# Designing a minibinder for 2-amino-4-hydroxy-6-hydroxymethyldihydropteridine diphosphokinase

The binder covers a surface of loops and short stretches of helix, where acidic and basic side chains lie beside prolines and leucines. That surface belongs to 2-amino-4-hydroxy-6-hydroxymethyldihydropteridine diphosphokinase, a folate-pathway enzyme, here from Alteromonadales.

Target sequence: MAQVYISIGSNIDRENQIILAARALYSEFDNVLLSSVYECEPVGFSGENFYNLVAKVETSKSPEYIGALLKSLEKQHGRVDFSKKFSPRKMDLDILLYDDLVMDEPVQLPRDEIPLNAYVLQPLAELAPDDIHPVLQKSYQQIWQEYDKSLQYLTRVEFTWPEFR

Starting minibinder, 84 residues: MARRRRRRNVEAFLRYFRRLLARKGADPDLLFSLLLSRMRDMGFPGAAEIRRQFREASNRKDKDRMRQLLREFAPAFEAWWRRQ

The two are predicted to dock like this:
Amino acid sequence: MAQVYISIGSNIDRENQIILAARALYSEFDNVLLSSVYECEPVGFSGENFYNLVAKVETSKSPEYIGALLKSLEKQHGRVDFSKKFSPRKMDLDILLYDDLVMDEPVQLPRDEIPLNAYVLQPLAELAPDDIHPVLQKSYQQIWQEYDKSLQYLTRVEFTWPEFR
Amino acid sequence: MARRRRRRNVEAFLRYFRRLLARKGADPDLLFSLLLSRMRDMGFPGAAEIRRQFREASNRKDKDRMRQLLREFAPAFEAWWRRQ
């Protein structure tokens, strides 16, 4: 079984979309754990604020399988304009980590957003504070402590999850 | 043993770093702090001079110069490491 971290984000119908994403993860994977939900302003465009979180899951599936699954879920629920990189997103899902794998293709791991974006880093450091980034060789708690928090404001959201099973 | 593992670790770091540097909108001060931390961990003798040059560009808010310096620093670090 591999330990996998997945980022979840949405700024259109965001409450329902993160619930739908979580339901899909509980359906597809074992031992799902969710971080707190964070609210943040969109990066790179004007729009509604995002909800962002990270999920930890366990699976025997490959990074390629997981990447294809997440892309399929995004298409089913999500991107309204595939030609625009900076567009509003109903559902945004990415693999962040797959055990200690370092790879460029078919899935880029460890995800390059981890040290760059607080909306990934803070929820990841919440779930896995003592785990070591396989390339940077620092714990996620240490990376978060050193991160310049003025780059992005996050607010922890009081979020109530429905029953999943 | 240790030398082979550290060589692969530096190569992986630099590939990852170049990917970060290529992202539009990545903050050059953040990228520099990641690179400098790795250079110091590995004992790169040029770290202090590189920090000075980068801070001069950063103080002037010269984003183009900051990114140019990052593109120069990474291969300089790599070239040094290969000789170790």

All structures and binding effects here are computed estimates that only experiments could confirm. Every replacement is made in the binder, and each mutant is compared with the parent, meaning the best design so far.

## Along helix 1

What happens with L20M, at the end of the binder's first helix? The mutant ranks better and becomes the parent. Leucine rests against the target's D112, P115 and L116, while methionine keeps P115 and L116 and loses steady contact with D112. The binder's R23 also settles against the target's E113 and comes near the like-charged R111. A flexible, unbranched side chain may fit this nonpolar patch more easily than a branched one.

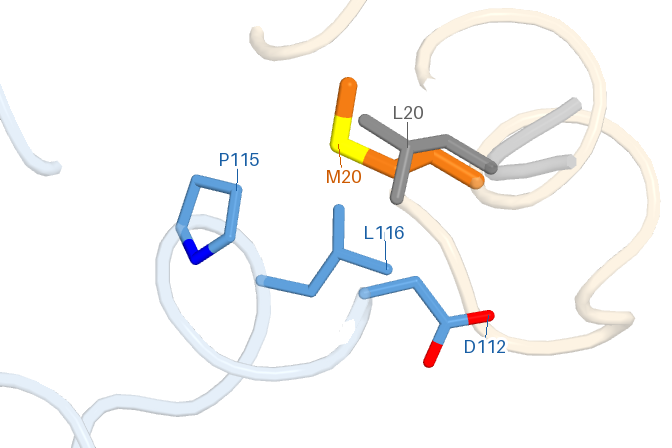
L20M is shown with target D112, P115 and L116, with the old side chain gray, the new one orange and target residues blue. Only one of the repeated predictions is pictured each time, with dashes for its possible hydrogen bonds; only those that persist from model to model count as bonds in the text.

How does N9R, earlier in the same helix, compare? It ranks about the same, so the parent stays. Neither asparagine nor arginine makes steady contact with the target, and the added charge appears to have no partner.

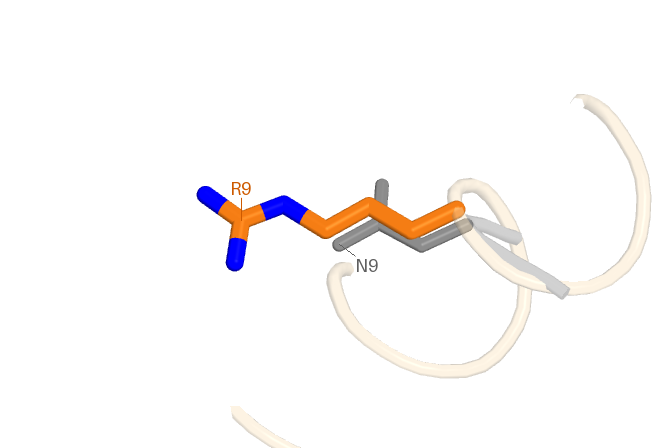
N9R is shown with no target residue close enough to draw.

What does Y16N do in helix 1? This mutant ranks far worse and is dropped. The parent's tyrosine lies among the target's P110, R111, D112, P115, H133, V135 and L136, and forms hydrogen bonds to H133 and the backbone of R111. With asparagine, no reliable binding arrangement is predicted. A short amide probably cannot fill the space or reach the same partners as the ring and its hydroxyl.

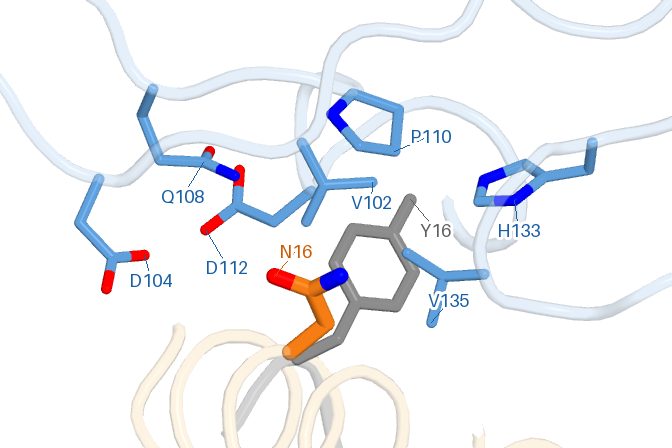
Y16N is laid onto the earlier design's pose, with target residues including P110, D112, H133 and V135.

## The loop and the start of helix 2

What comes of pairing N9R with L30I in helix 2? The pair ranks better, and both replacements join L20M in the new parent. R9 only grazes the target's Q137. At position 30, leucine contacts the target's L116 and Y147, whereas isoleucine contacts Y147 and L151, and the binder's M20 now reaches D112. Since N9R alone changes little, the likelier source of the gain is isoleucine's different fit against these hydrophobic side chains, although L30I is not tested alone.

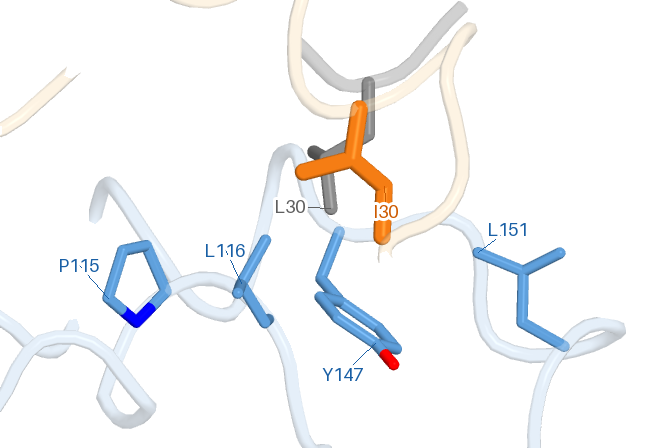
L30I is shown with target P115, L116, Y147 and L151.

How does the binder respond to D27A in the loop together with D29S in helix 2? Its ranking hardly moves, and neither replacement is kept. Alanine at 27 touches the target's L151, as aspartate does. D29 has no steady partner, and serine there only brushes the target's D148 and L151. The pair removes negative charge without breaking any salt bridge to the target.

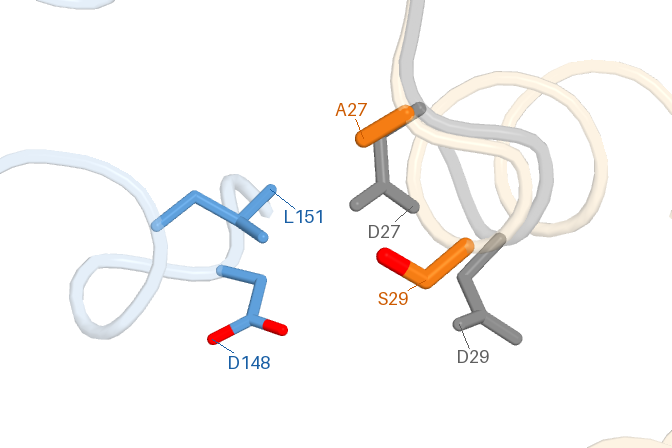
D27A and D29S are shown with target D148 and L151.

What is the effect of R23N in the loop? The mutant ranks level with the parent and is set aside. Arginine lies against the target's D112 and E113 and forms salt bridges with both, while asparagine makes only glancing contact with D112 and L116. Those bridges may be worth less than they appear, because arginine also sits near the positive R111, and water competes for exposed charges.

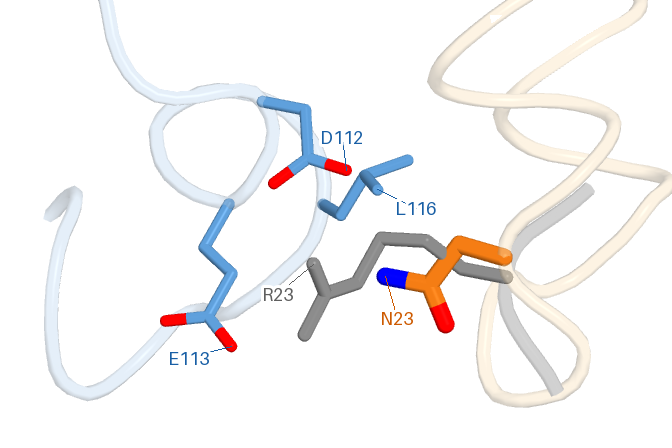
R23N is shown with target D112, E113 and L116.

And if the loop takes both R23A and A26F? The result ranks far worse, leaving the parent in place. Alanine at 23 has no steady target contact, and phenylalanine at 26 loses the contact that the small A26 makes with the target's L116. The binder's R19 gains a salt bridge to D112, but Y16 no longer rests against R111. Since asparagine is tolerated at 23, lost salt bridges seem an incomplete explanation. The bulky ring may disturb the loop, though the two effects cannot be separated.

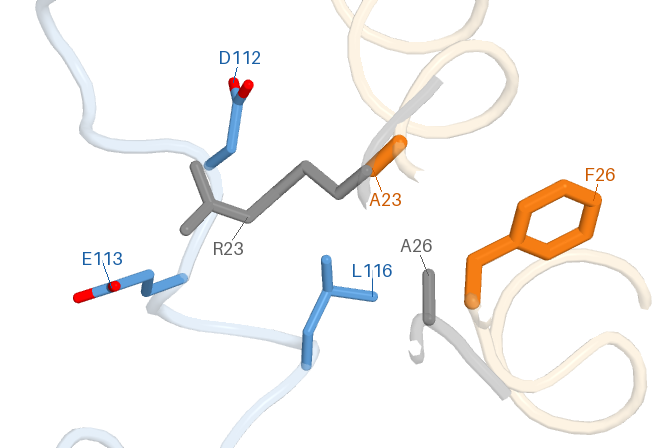
R23A and A26F are shown with target D112, E113 and L116.

## The helical faces and their surroundings

What follows from R19Q and M20F, neighbors in helix 1? Together they rank far worse and are discarded. In the parent, R19 forms a salt bridge with the target's D104 and lies along Q108 and D112, while M20 covers D112, P115 and L116. The mutant cannot be placed on the target with any certainty. Glutamine lacks the charge for that bridge, and a rigid ring may not fit where methionine bends, so either could be responsible.

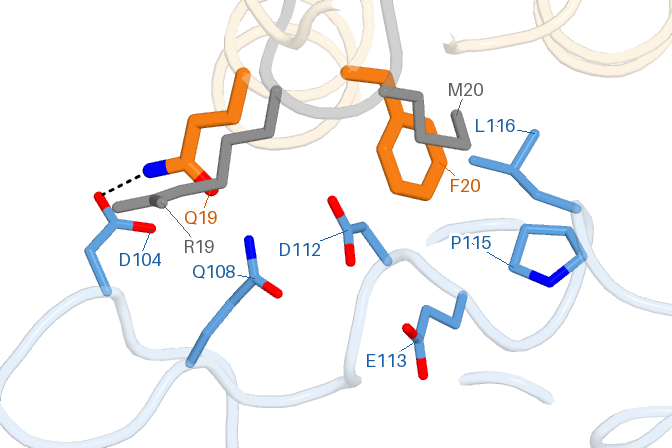
R19Q and M20F are shown with target residues including D104, Q108, D112, P115 and L116.

How do Y16I in helix 1 and S37F in helix 2 fare together? This mutant ranks far worse and is not kept. Its predicted position is too uncertain to read contacts from. Isoleucine is hydrophobic but cannot make the tyrosine's hydrogen bonds, and phenylalanine cannot make the one from S37 to the target's K138. The earlier Y16N result makes position 16 a plausible cause, without clearing S37F.

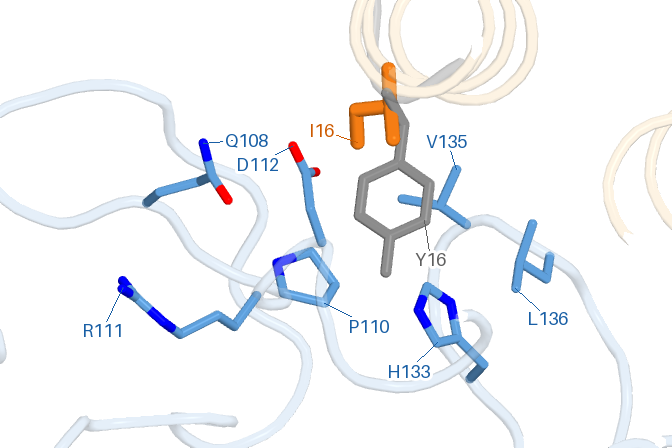
Y16I is shown with target residues including P110, R111, H133, V135 and L136.

What about K24P in the loop with Q53E in helix 3? The ranking is essentially unchanged, and so is the parent. Neither position has a steady target contact before or after. The binder's R38 gains a hydrogen bond to the backbone of the target's L136, with no evident overall benefit.

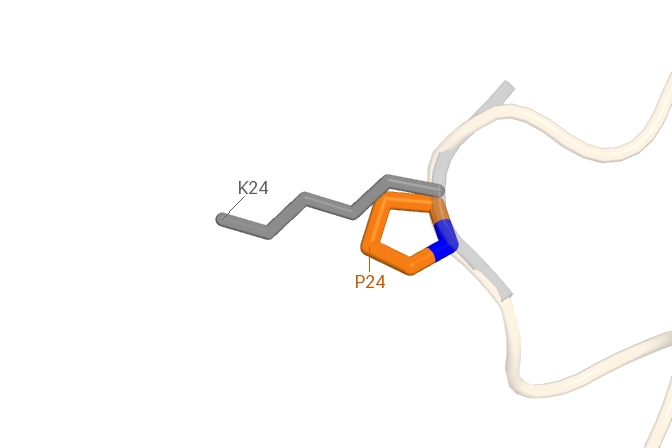
K24P is shown with no target residue close enough to draw.

## From the loop into helix 2

Where does R23N stand when combined with D29S? It ranks about even with the parent, which is retained. N23 gives up the salt bridges and only skims the target's D112, E113 and L116, while position 29 stays out of steady contact. The binder's M20 also slips off P115. As with R23N alone, a small polar side chain appears adequate here.

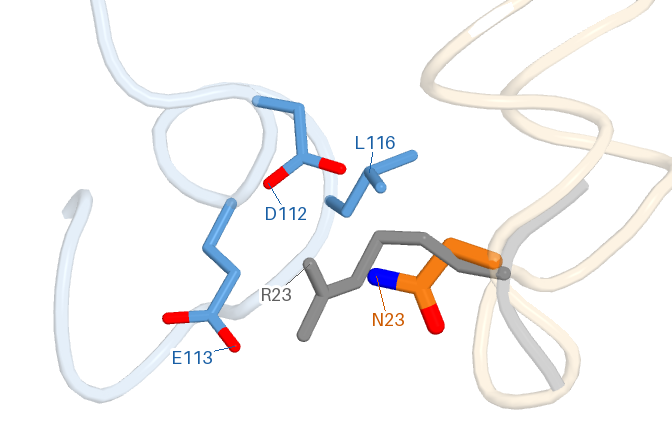
R23N is shown with target D112, E113 and L116.

What does the combination of R23A and S37A give? It ranks worse and is dropped. A23 retains only faint contact with the target's D112 and L116. A37 stays just within reach of K138 but has no hydroxyl for the hydrogen bond. Losing that bond may matter, or alanine may serve less well than asparagine at 23. Neither replacement is tested alone.

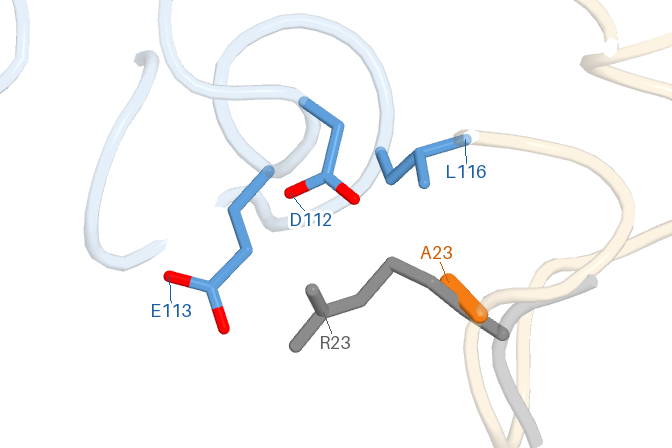
R23A is shown with target D112, E113 and L116.

How does S33V in helix 2 turn out? The mutant ranks far worse, and serine stays. S33 has no steady target contact, and valine merely grazes the target's E146, so the contacts do not explain a loss this large. Valine's branching near the backbone might strain the helix, but that is conjecture.

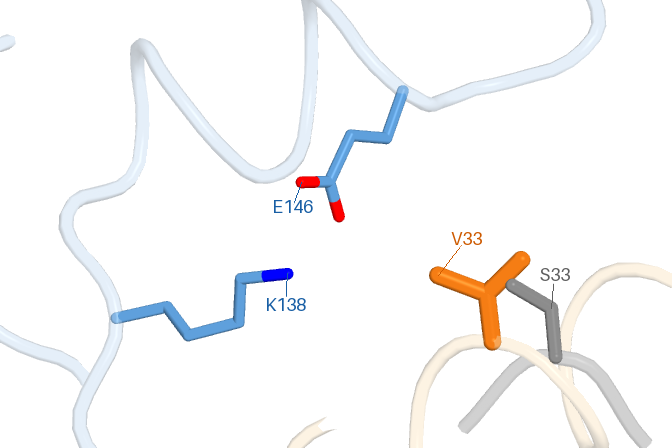
S33V is shown with target K138 and E146.

What does D27A do by itself? It ranks far worse and is not carried forward. Alanine still touches the target's L151, the binder's R19 gains a salt bridge to D112, and R23 moves away from R111. None of this accounts for the drop. An aspartate just before a helix often stabilizes its first turn, yet the same replacement is tolerated alongside D29S. Any such role would have to depend on the neighboring sequence.

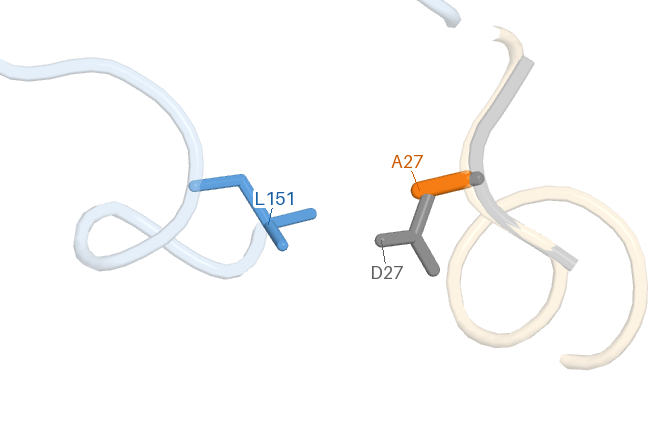
D27A is shown with target L151.

## The helices and the scaffold behind them

What results from Y16E in helix 1 with I30G in helix 2? The pair ranks far worse, so the parent stands. No dependable model of the complex emerges. Glutamate would put a negative charge beside the target's D112 and the nonpolar side chains that surround the tyrosine. Glycine removes the side chain that meets Y147 and L151, and may also loosen the helix. Both could contribute.

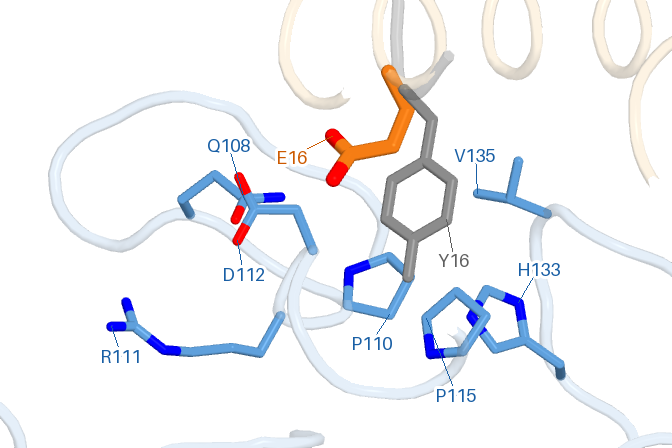
Y16E is laid onto the earlier design's pose, with target residues including P110, D112, P115, H133 and V135.

How do Y16W and I30Y compare at those same positions? They rank far worse than the parent and are discarded. Tryptophan keeps contact with the target's D112, P115 and L136 and bonds to the D112 backbone, but loses the hydrogen bonds to H133 and R111. Y30 leaves L151, lies against P115, L116 and Y147, and bonds to the P115 backbone.

Elsewhere, the binder's M20 loses P115, R19 gives up Q108 and gains a salt bridge to D112, and D27 approaches the like-charged D148 of the target. The larger rings seem to shift the interface in ways their new hydrogen bonds do not repay, though their separate effects are unknown.

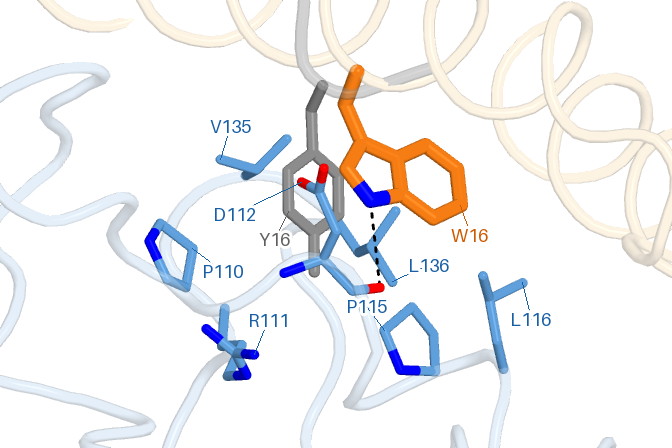
Y16W is shown with target residues including R111, D112, P115 and L136.

What difference does D64A make in helix 4? The mutant ranks much like the parent and is not adopted. Neither side chain has steady contact with the target, which fits a position outside the interface.

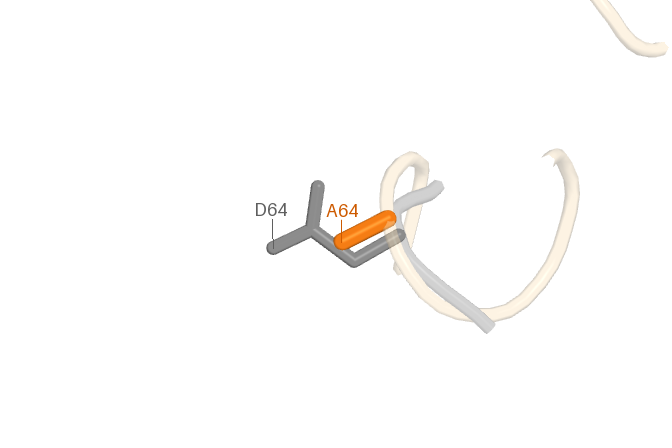
D64A is shown with no target residue close enough to draw.

How does Y16H perform in helix 1? It ranks far worse, and tyrosine is retained. Histidine touches only the target's D112 and V135 and makes neither of the tyrosine's hydrogen bonds, while the binder's M20 loses P115. Although histidine is both aromatic and polar, it is probably too short to span this site.

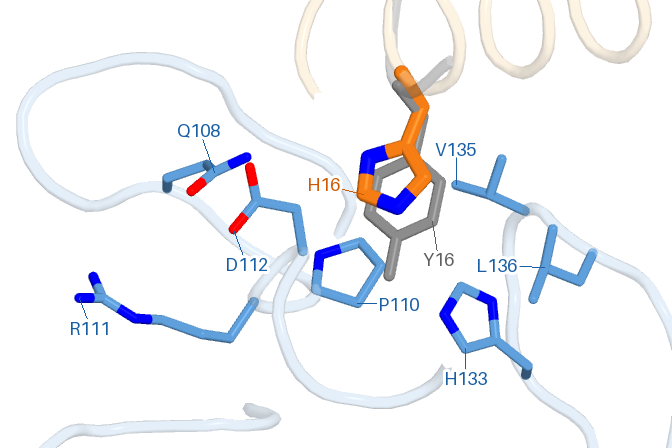
Y16H is shown with target residues including P110, R111, D112, H133 and V135.

## The interface as a whole

The best design carries N9R, L20M and L30I. It ranks far better than the starting binder, and its interface is predicted with confidence.

Final sequence: MARRRRRRRVEAFLRYFRRMLARKGADPDILFSLLLSRMRDMGFPGAAEIRRQFREASNRKDKDRMRQLLREFAPAFEAWWRRQ

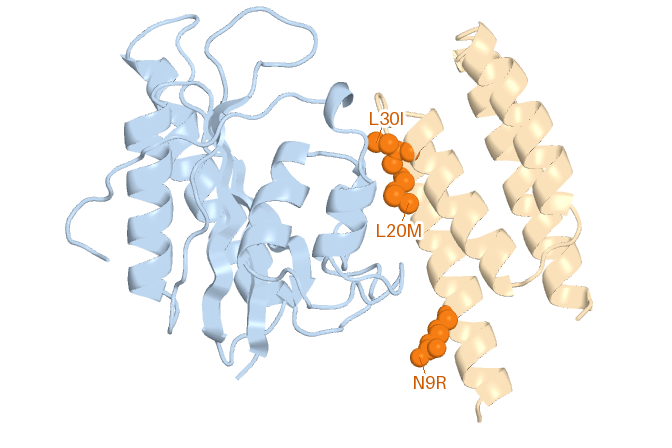
The final complex is shown with the target pale blue, the binder pale orange and the side chains that differ from the start as orange spheres.

The predictions favor tyrosine at binder position 16, with its ring among the target's P110, P115, V135 and L136 and hydrogen bonds to H133 and the R111 backbone. Every mutant lacking it ranks far worse. Around it, they favor moderately sized hydrophobic side chains: a flexible methionine at 20 against the target's P115 and L116 and, probably, isoleucine at 30 against Y147 and L151. The binder's F13 and L34, never varied, extend this surface over the target's V135 and L136.

At the polar rim, the modelled interface pairs the binder's R15 and R19 with the target's D104, and S37 with K138, although none of these is tested in isolation. Position 23 accepts arginine or asparagine, while both mutants with alanine there rank worse or far worse. The replacements tried at 9, 24, 53 and 64 make little difference.

The predictions argue against replacing Y16, against S33V, and against D27A on its own. They also suggest caution with large aromatic rings at 20, 26, 30 and 37, each of which appears only in a double mutant that ranks far worse.